Reading a nanobody interface on HypA

The surface that the binder covered was a helix face and a neighbouring strand of HypA, a hydrogenase maturation factor, here from an unclassified Bacteroidota. The binder was a nanobody of 122 residues.

Target sequence: MHELSIVTNILDTIEENAISHNATIVHEIELEVGELAGVEFDALEFAMEHAPKSELLKNVKFNILKVKPIAKCQICQFEFETSEYASDCPKCKSFKTEIIKGNELKIKSFKMD

Starting nanobody: QVQLQESGGGLVQAGDSLRLSCTTSGSISSFYVMGWFRQAPGEEREFGASINRGGKTLYADSVKGRFTISRDNAKNTVYLQMNSLKAEDTAVYYCAASDDPFLLIGKDFDYWGQGTQVTVSS

Backbone model:
């Protein structure tokens, strides 16, 4: 399952950071998840609940901030909200557009003691 | 000056296997994550696979089960073993590395190779 692999990567990353800071528990993890990141949110939430967790992470809570996709026209520089890759520019009709936001998944913050 | 150099690309037939290599100019263990991206003609660059310092891997759905990413710290090299290749795998393959442990998915990696062409004929 792709989302389970994502969650295990997140937990591994947080644990490495938390251990290096001598933390004893991680309380919360905040994620920014782009709507074009190729991630199913319900599956991600399921994986977050069921992924194997160490003692450091056993009671962790996840918060997901969904990020709307923004494209930029490479011809006229107009920025616009989109729901898909390969969107045409609504202003100049050019095919030459590129996603500049909303295609990423990152750890925004986490809270530990 | 971080430098990444891909090798191992070429022309193969559908169903064939191919192994890509990415060698770094410095210690591979200095990066939090390394990965492979690909770009077909007329497409945006897309994620293929990644591996972190702890050995955890992540794969795009389109390549999962067929591609395997691995690393050899002693050789400062990351590999992409590509099996059961399809015409749709035709692309320029880029090696990338990141000093940002918190970017899991996205194109904003810190260092990039020049790319190696993989062409799969049917």

Residues are numbered sequentially along each chain, not by an antibody scheme. At the start, the binder's CDR2 loop lay against target helix residues S5, I6, N9 and D12. Its CDR3 loop paired backbone to backbone with target strand residues L105 and I107, while reaching side chains across to the helix.

All structures and outcomes here were computed, and none was measured in a laboratory. Each round made substitutions in the best design so far, called the reference, and the substituted residues always belonged to the binder.

1. The first round combined T57A+D99E+L103R. The backbone of T57 had hydrogen-bonded to target N9, D99 had no lasting contact, and L103 had grazed target E104, L105 and K106. Introducing the set was predicted to lower binding sharply. No reliable bound arrangement emerged, so the loss could not be traced to any one substitution.

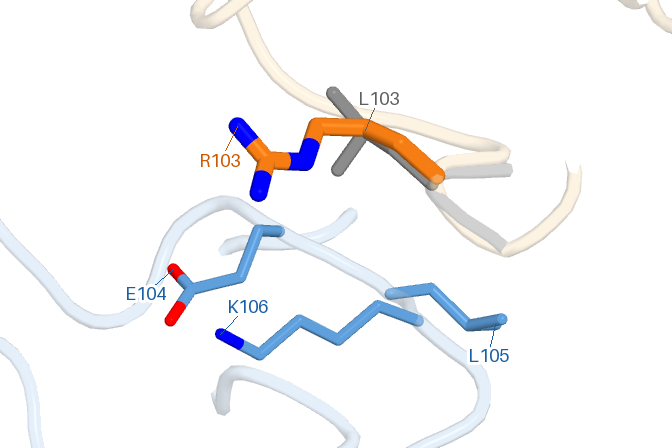
L103R beside target E104, L105 and K106, with the old side chain gray, the new one orange and target residues blue. Throughout, dashed lines are the polar contacts of just the one model drawn; the text counts only contacts that most of the models share.

2. In T57A+L104F+K107G, T57 had again supplied the bond to target N9, L104 had rested on target N9, L105 and I107, and K107 had formed a salt bridge with target E98. The binder bearing these substitutions was predicted to engage the target less tightly than the reference. F104 additionally reached target I10 and T13, but the salt bridge disappeared and binder N52, K56 and A57 lost their helix contacts. Those losses may have outweighed the extra packing.

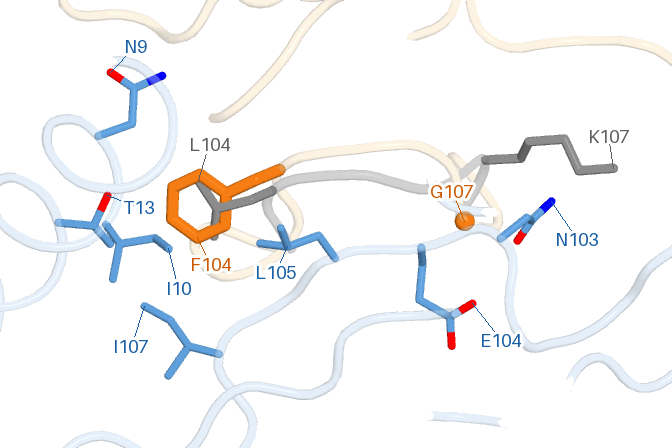
L104F+K107G with target N9, I10, T13, E104, L105 and I107.

3. N52M replaced a CDR2 asparagine that had hydrogen-bonded to target D12. Relative to the reference, it seemed in the prediction to strongly disfavor complex formation. The binder could not be placed with confidence. Methionine cannot donate a side-chain hydrogen bond, which suggested that this part of the helix needed a polar partner.

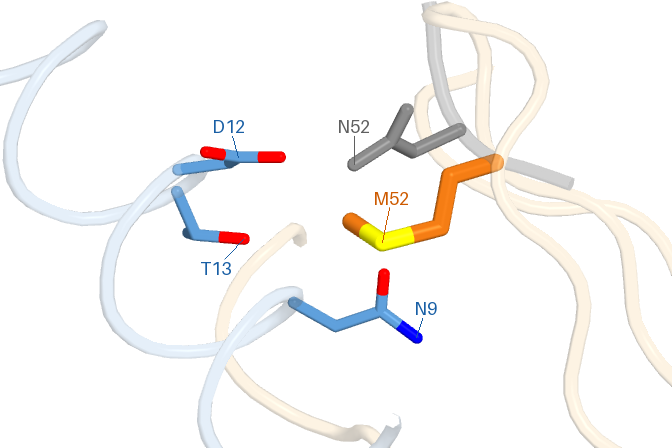
N52M near target N9, D12 and T13.

4. Next came R53I+F102W+L104I. R53 had brushed target E16, F102 had sat against target T13, I107 and F110, and L104 against target N9, L105 and I107. When these were introduced, predicted binding declined. W102 added target N17 and I104 exchanged N9 for I10, while I53 made no stable contact and binder framework residue E44 left target E98 and I99. The contacts did not single out a cause.

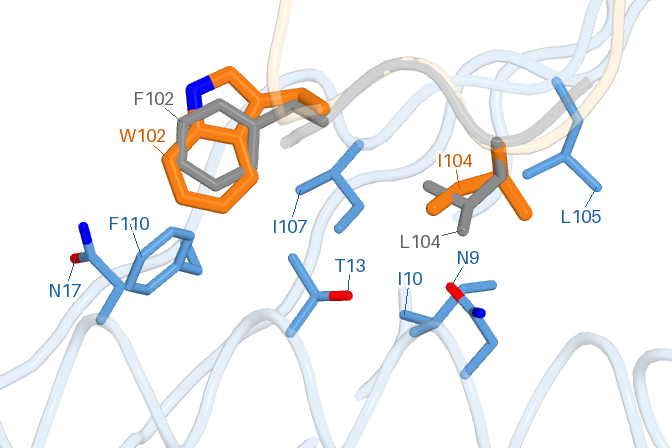
F102W+L104I among target N9, I10, T13, N17, L105, I107 and F110.

5. N52P+L58V+L103T altered the hydrogen-bond partner of target D12, the leucine lying on target S5 and I6, and the leucine skimming the target strand. For predicted binding, the combination was highly detrimental. The model settled on no dependable complex. Proline removed a hydrogen-bond donor and valine shortened a packing side chain, but their effects could not be separated.

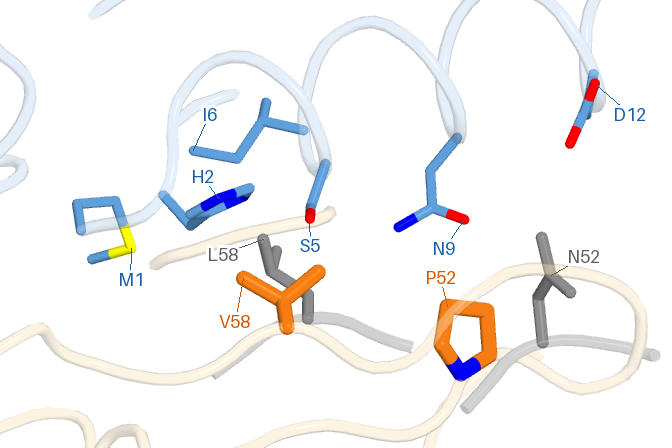
L58V+N52P with target S5, I6, N9 and D12.

6. G54R added a side chain where glycine had only just reached target D12. Introducing it was predicted to raise binding, and it was carried forward into the reference. R54 lay against target D12 and E16 and formed a salt bridge with D12. A long, positive side chain probably suited this acidic stretch of helix.

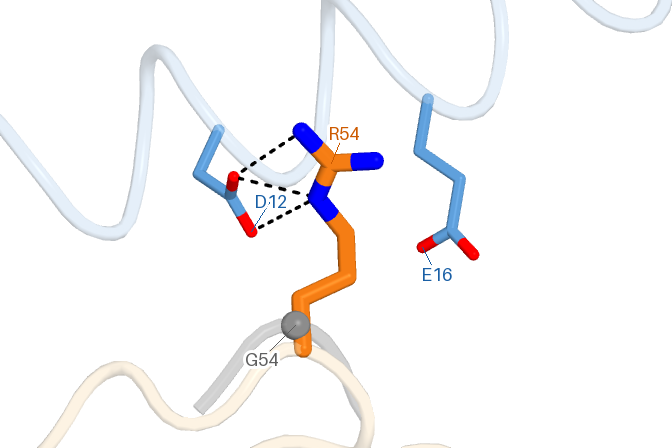
G54R beside target D12 and E16.

7. T57N+G106K changed the residue whose backbone bonded to target N9 and a glycine lightly touching target N103 and E104. The binder bearing the pair was expected to engage the target far less tightly than the reference. It had no trustworthy docked position. Glycine allows backbone shapes that lysine does not, although T57N could equally have been responsible.

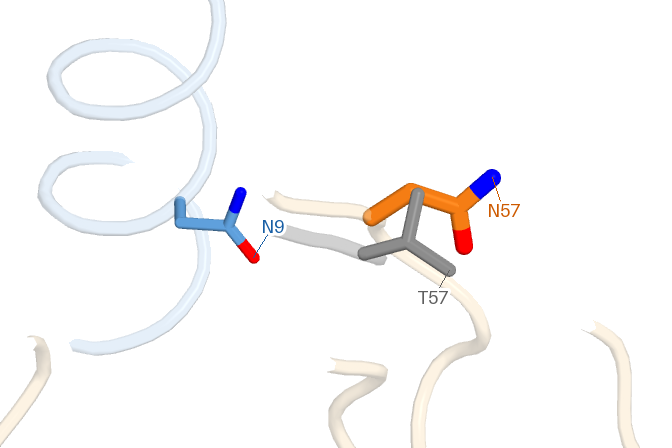
T57N next to target N9.

8. N52R returned to the asparagine bonded to target D12. Relative to the reference, it seemed to favor modelled complex formation, and it was kept. R52 leaned on target N9 and hydrogen-bonded to T13, while binder L103 settled against target E104. Unlike methionine, arginine paired length with hydrogen-bond donors, which probably let it find a new polar partner along the helix.

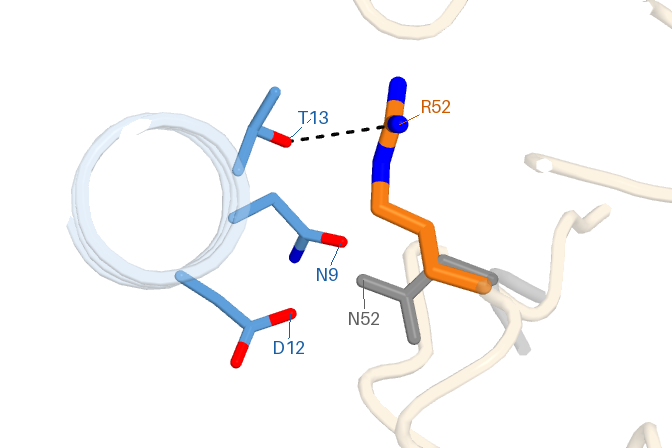
N52R with target N9, D12 and T13.

9. F102Y+G106R changed the ring resting on target T13, I107 and F110, together with the glycine at the edge of the target strand. When the pair was introduced, computed binding declined steeply. No credible complex remained to inspect. A hydroxyl in a largely nonpolar site or a bulky replacement for glycine could each have been the difficulty.

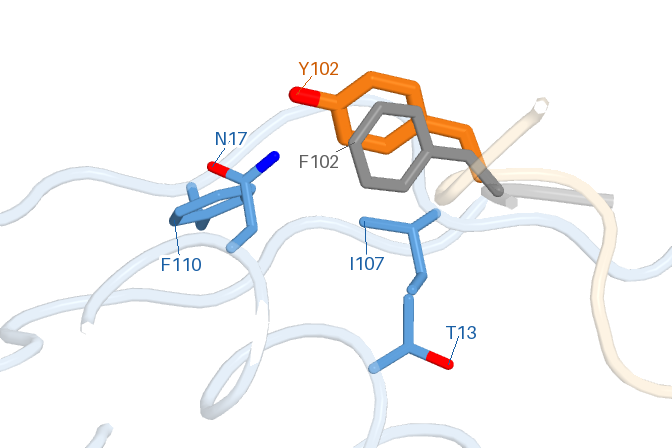
F102Y facing target T13, N17, I107 and F110.

10. R54Y replaced the arginine that lay on target D12 and E16 and paired with the charge of D12. For predicted binding, it was severely detrimental. Y54 touched only E16, and binder L103 came away from target E104. Tyrosine offered bulk without charge, so the earlier gain at this position probably depended on the salt bridge.

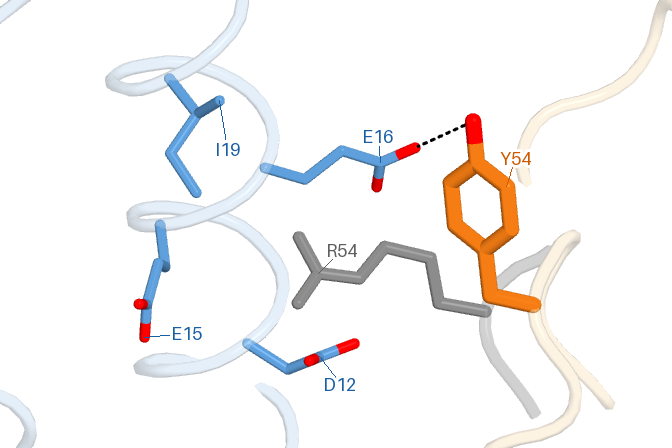
R54Y alongside target D12, E15, E16 and I19.

11. In Y32P+K56S, the CDR1 tyrosine had grazed target E16 and the CDR2 lysine had rested on target D12. Introducing the pair was predicted to raise binding, and both entered the reference. P32 had no persistent contact, but S56 nestled against target N9 and D12 and hydrogen-bonded to them. Binder R54 also gained a salt bridge with target E15. A small hydroxyl side chain may have fitted the helix better, though neither substitution was tried alone.

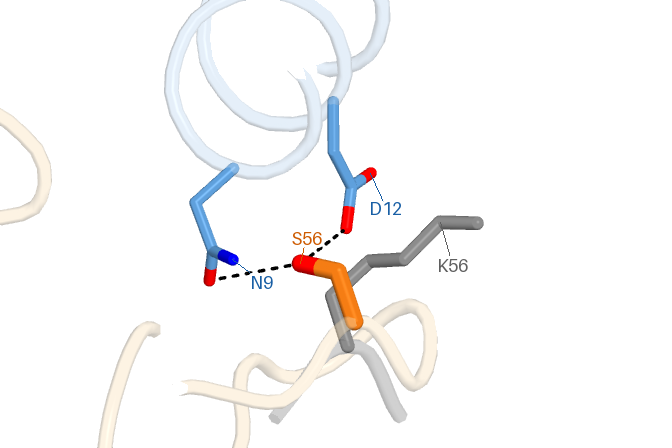
K56S beside target N9 and D12.

12. R54Y+F102A removed the arginine bridging target D12 and E15 and the ring covering target T13, I107 and F110. The binder bearing both was predicted to engage the target much less tightly than the reference. Y54 kept only E16, and A102 only its packing and backbone bond with I107. A new salt bridge from binder D100 to target K106 apparently did not compensate. Since R54Y had been costly alone, the share due to F102A was uncertain.

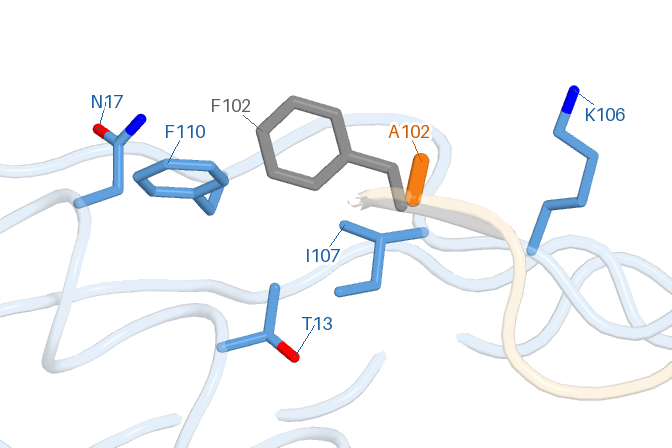
F102A with target T13, I107 and F110.

13. In R52I+Y59R+G106N, R52 had contacted target N9 and T13, Y59 had no regular partner, and G106 had brushed target E104. Relative to the reference, the set seemed to heavily disfavor modelled complex formation. I52 merely lay against target D12, and binder R54 lost its salt bridge to that residue. Contacts at 59 and 106 were unchanged. A nonpolar residue at 52 again looked unsuitable, although it was not isolated here.

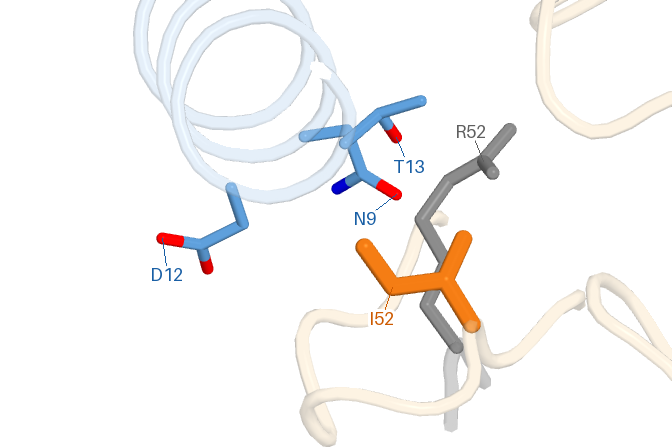
R52I near target N9, D12 and T13.

14. L103V shortened a leucine that by then rested on target E104 and K106. When it was introduced, predicted binding declined. V103 retained only K106, and binder R54 lost its salt bridge with target E15, although binder K64 gained contact with target H2. Leucine's extra reach probably helped to span the strand's surface.

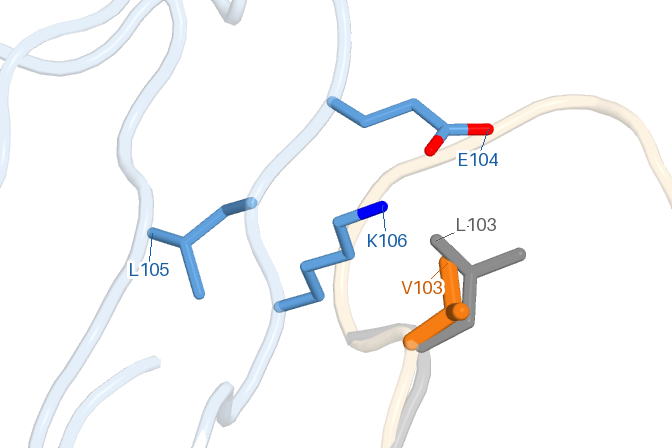
L103V against target E104, L105 and K106.

15. L104I+K107L+F109Y changed a leucine lying on target N9, I10, L105 and I107, plus two residues that had no steady contact in the reference. For predicted binding, the set was beneficial, and it became the new reference. I104 kept the same partners, L107 grazed target E104, and Y109 made no lasting contact. Binder R52 gained a hydrogen bond to target N9. These small shifts did not clearly explain the gain, and L104I had also appeared in the weaker design of round 4.

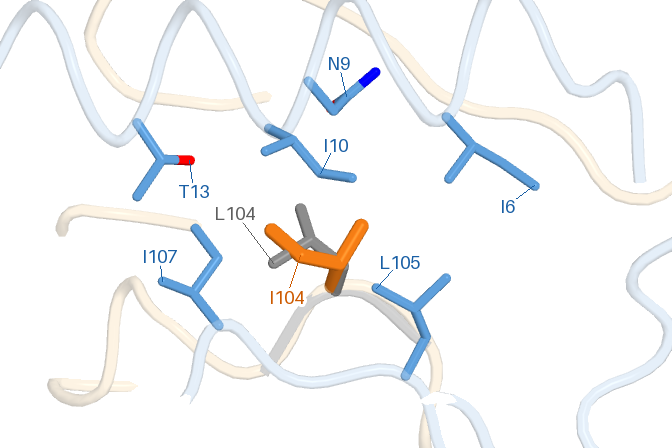
L104I among target I6, N9, I10, T13, L105 and I107.

16. I105S replaced an isoleucine that sat against target I6 and L105 and shared a backbone hydrogen bond with the latter. Introducing it was predicted to lower binding. S105 kept the backbone bond but lost the packing, and binder S56 lost its backbone bond to target D12. Serine was probably too small and polar to cover this hydrophobic spot.

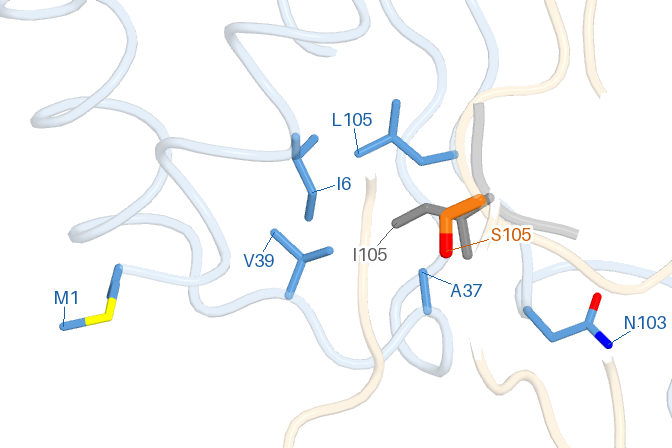
I105S with target I6, A37, V39 and L105.

17. I105V trimmed the same isoleucine, in contact with target I6 and L105, by one carbon. The binder bearing it was predicted to engage the target about as tightly as the reference, which stayed unchanged. V105 preserved the packing and the backbone bond. Set beside serine, this suggested that nonpolar contact mattered more than exact length.

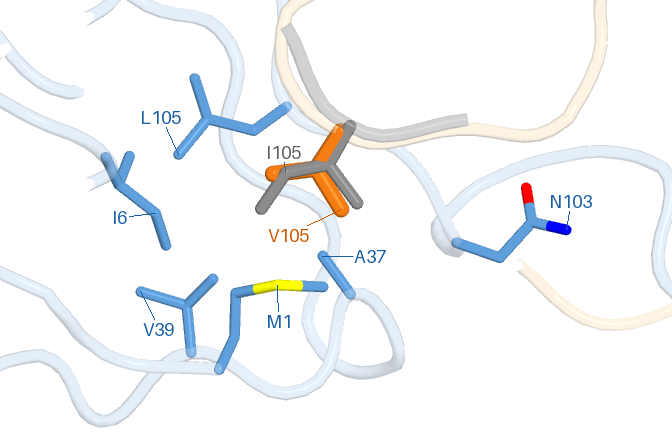
I105V with target I6, A37, V39 and L105.

The best design overall was that of round 15, carrying Y32P+N52R+G54R+K56S+L104I+K107L+F109Y. Its interface was modelled with confidence, and its predicted binding was far better than that of the start.

Final nanobody: QVQLQESGGGLVQAGDSLRLSCTTSGSISSFPVMGWFRQAPGEEREFGASIRRRGSTLYADSVKGRFTISRDNAKNTVYLQMNSLKAEDTAVYYCAASDDPFLIIGLDYDYWGQGTQVTVSS

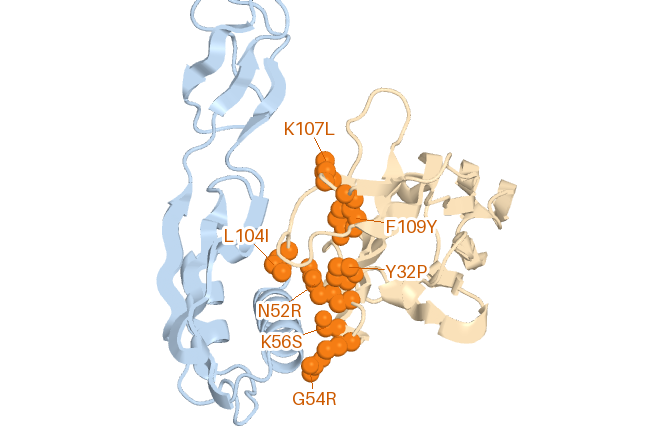
The whole final complex, with the target pale blue, the binder pale orange and side chains that differ from the start as orange spheres.

On the polar, acidic face of the target helix, the predictions favored positive charge and hydrogen-bond donors in CDR2. The clearest cases were binder R54, paired with target D12 and E15, and R52, bonded to target N9 and T13. In the final model, binder R53 also bridged to target E16, S56 and the T57 backbone bonded to N9, and L58 covered S5 and I6.

Along the target strand, the predictions favored backbone pairing with L105 and I107, supported by nonpolar CDR3 side chains: phenylalanine at binder 102, leucine at 103, isoleucine or leucine at 104, and isoleucine or valine at 105. They argued against a nonpolar residue at 52, tyrosine in place of R54, valine at 103 and serine at 105. Every design that changed T57, F102 or G106 also fared worse, but always with other substitutions present, so the case for keeping those residues was less certain.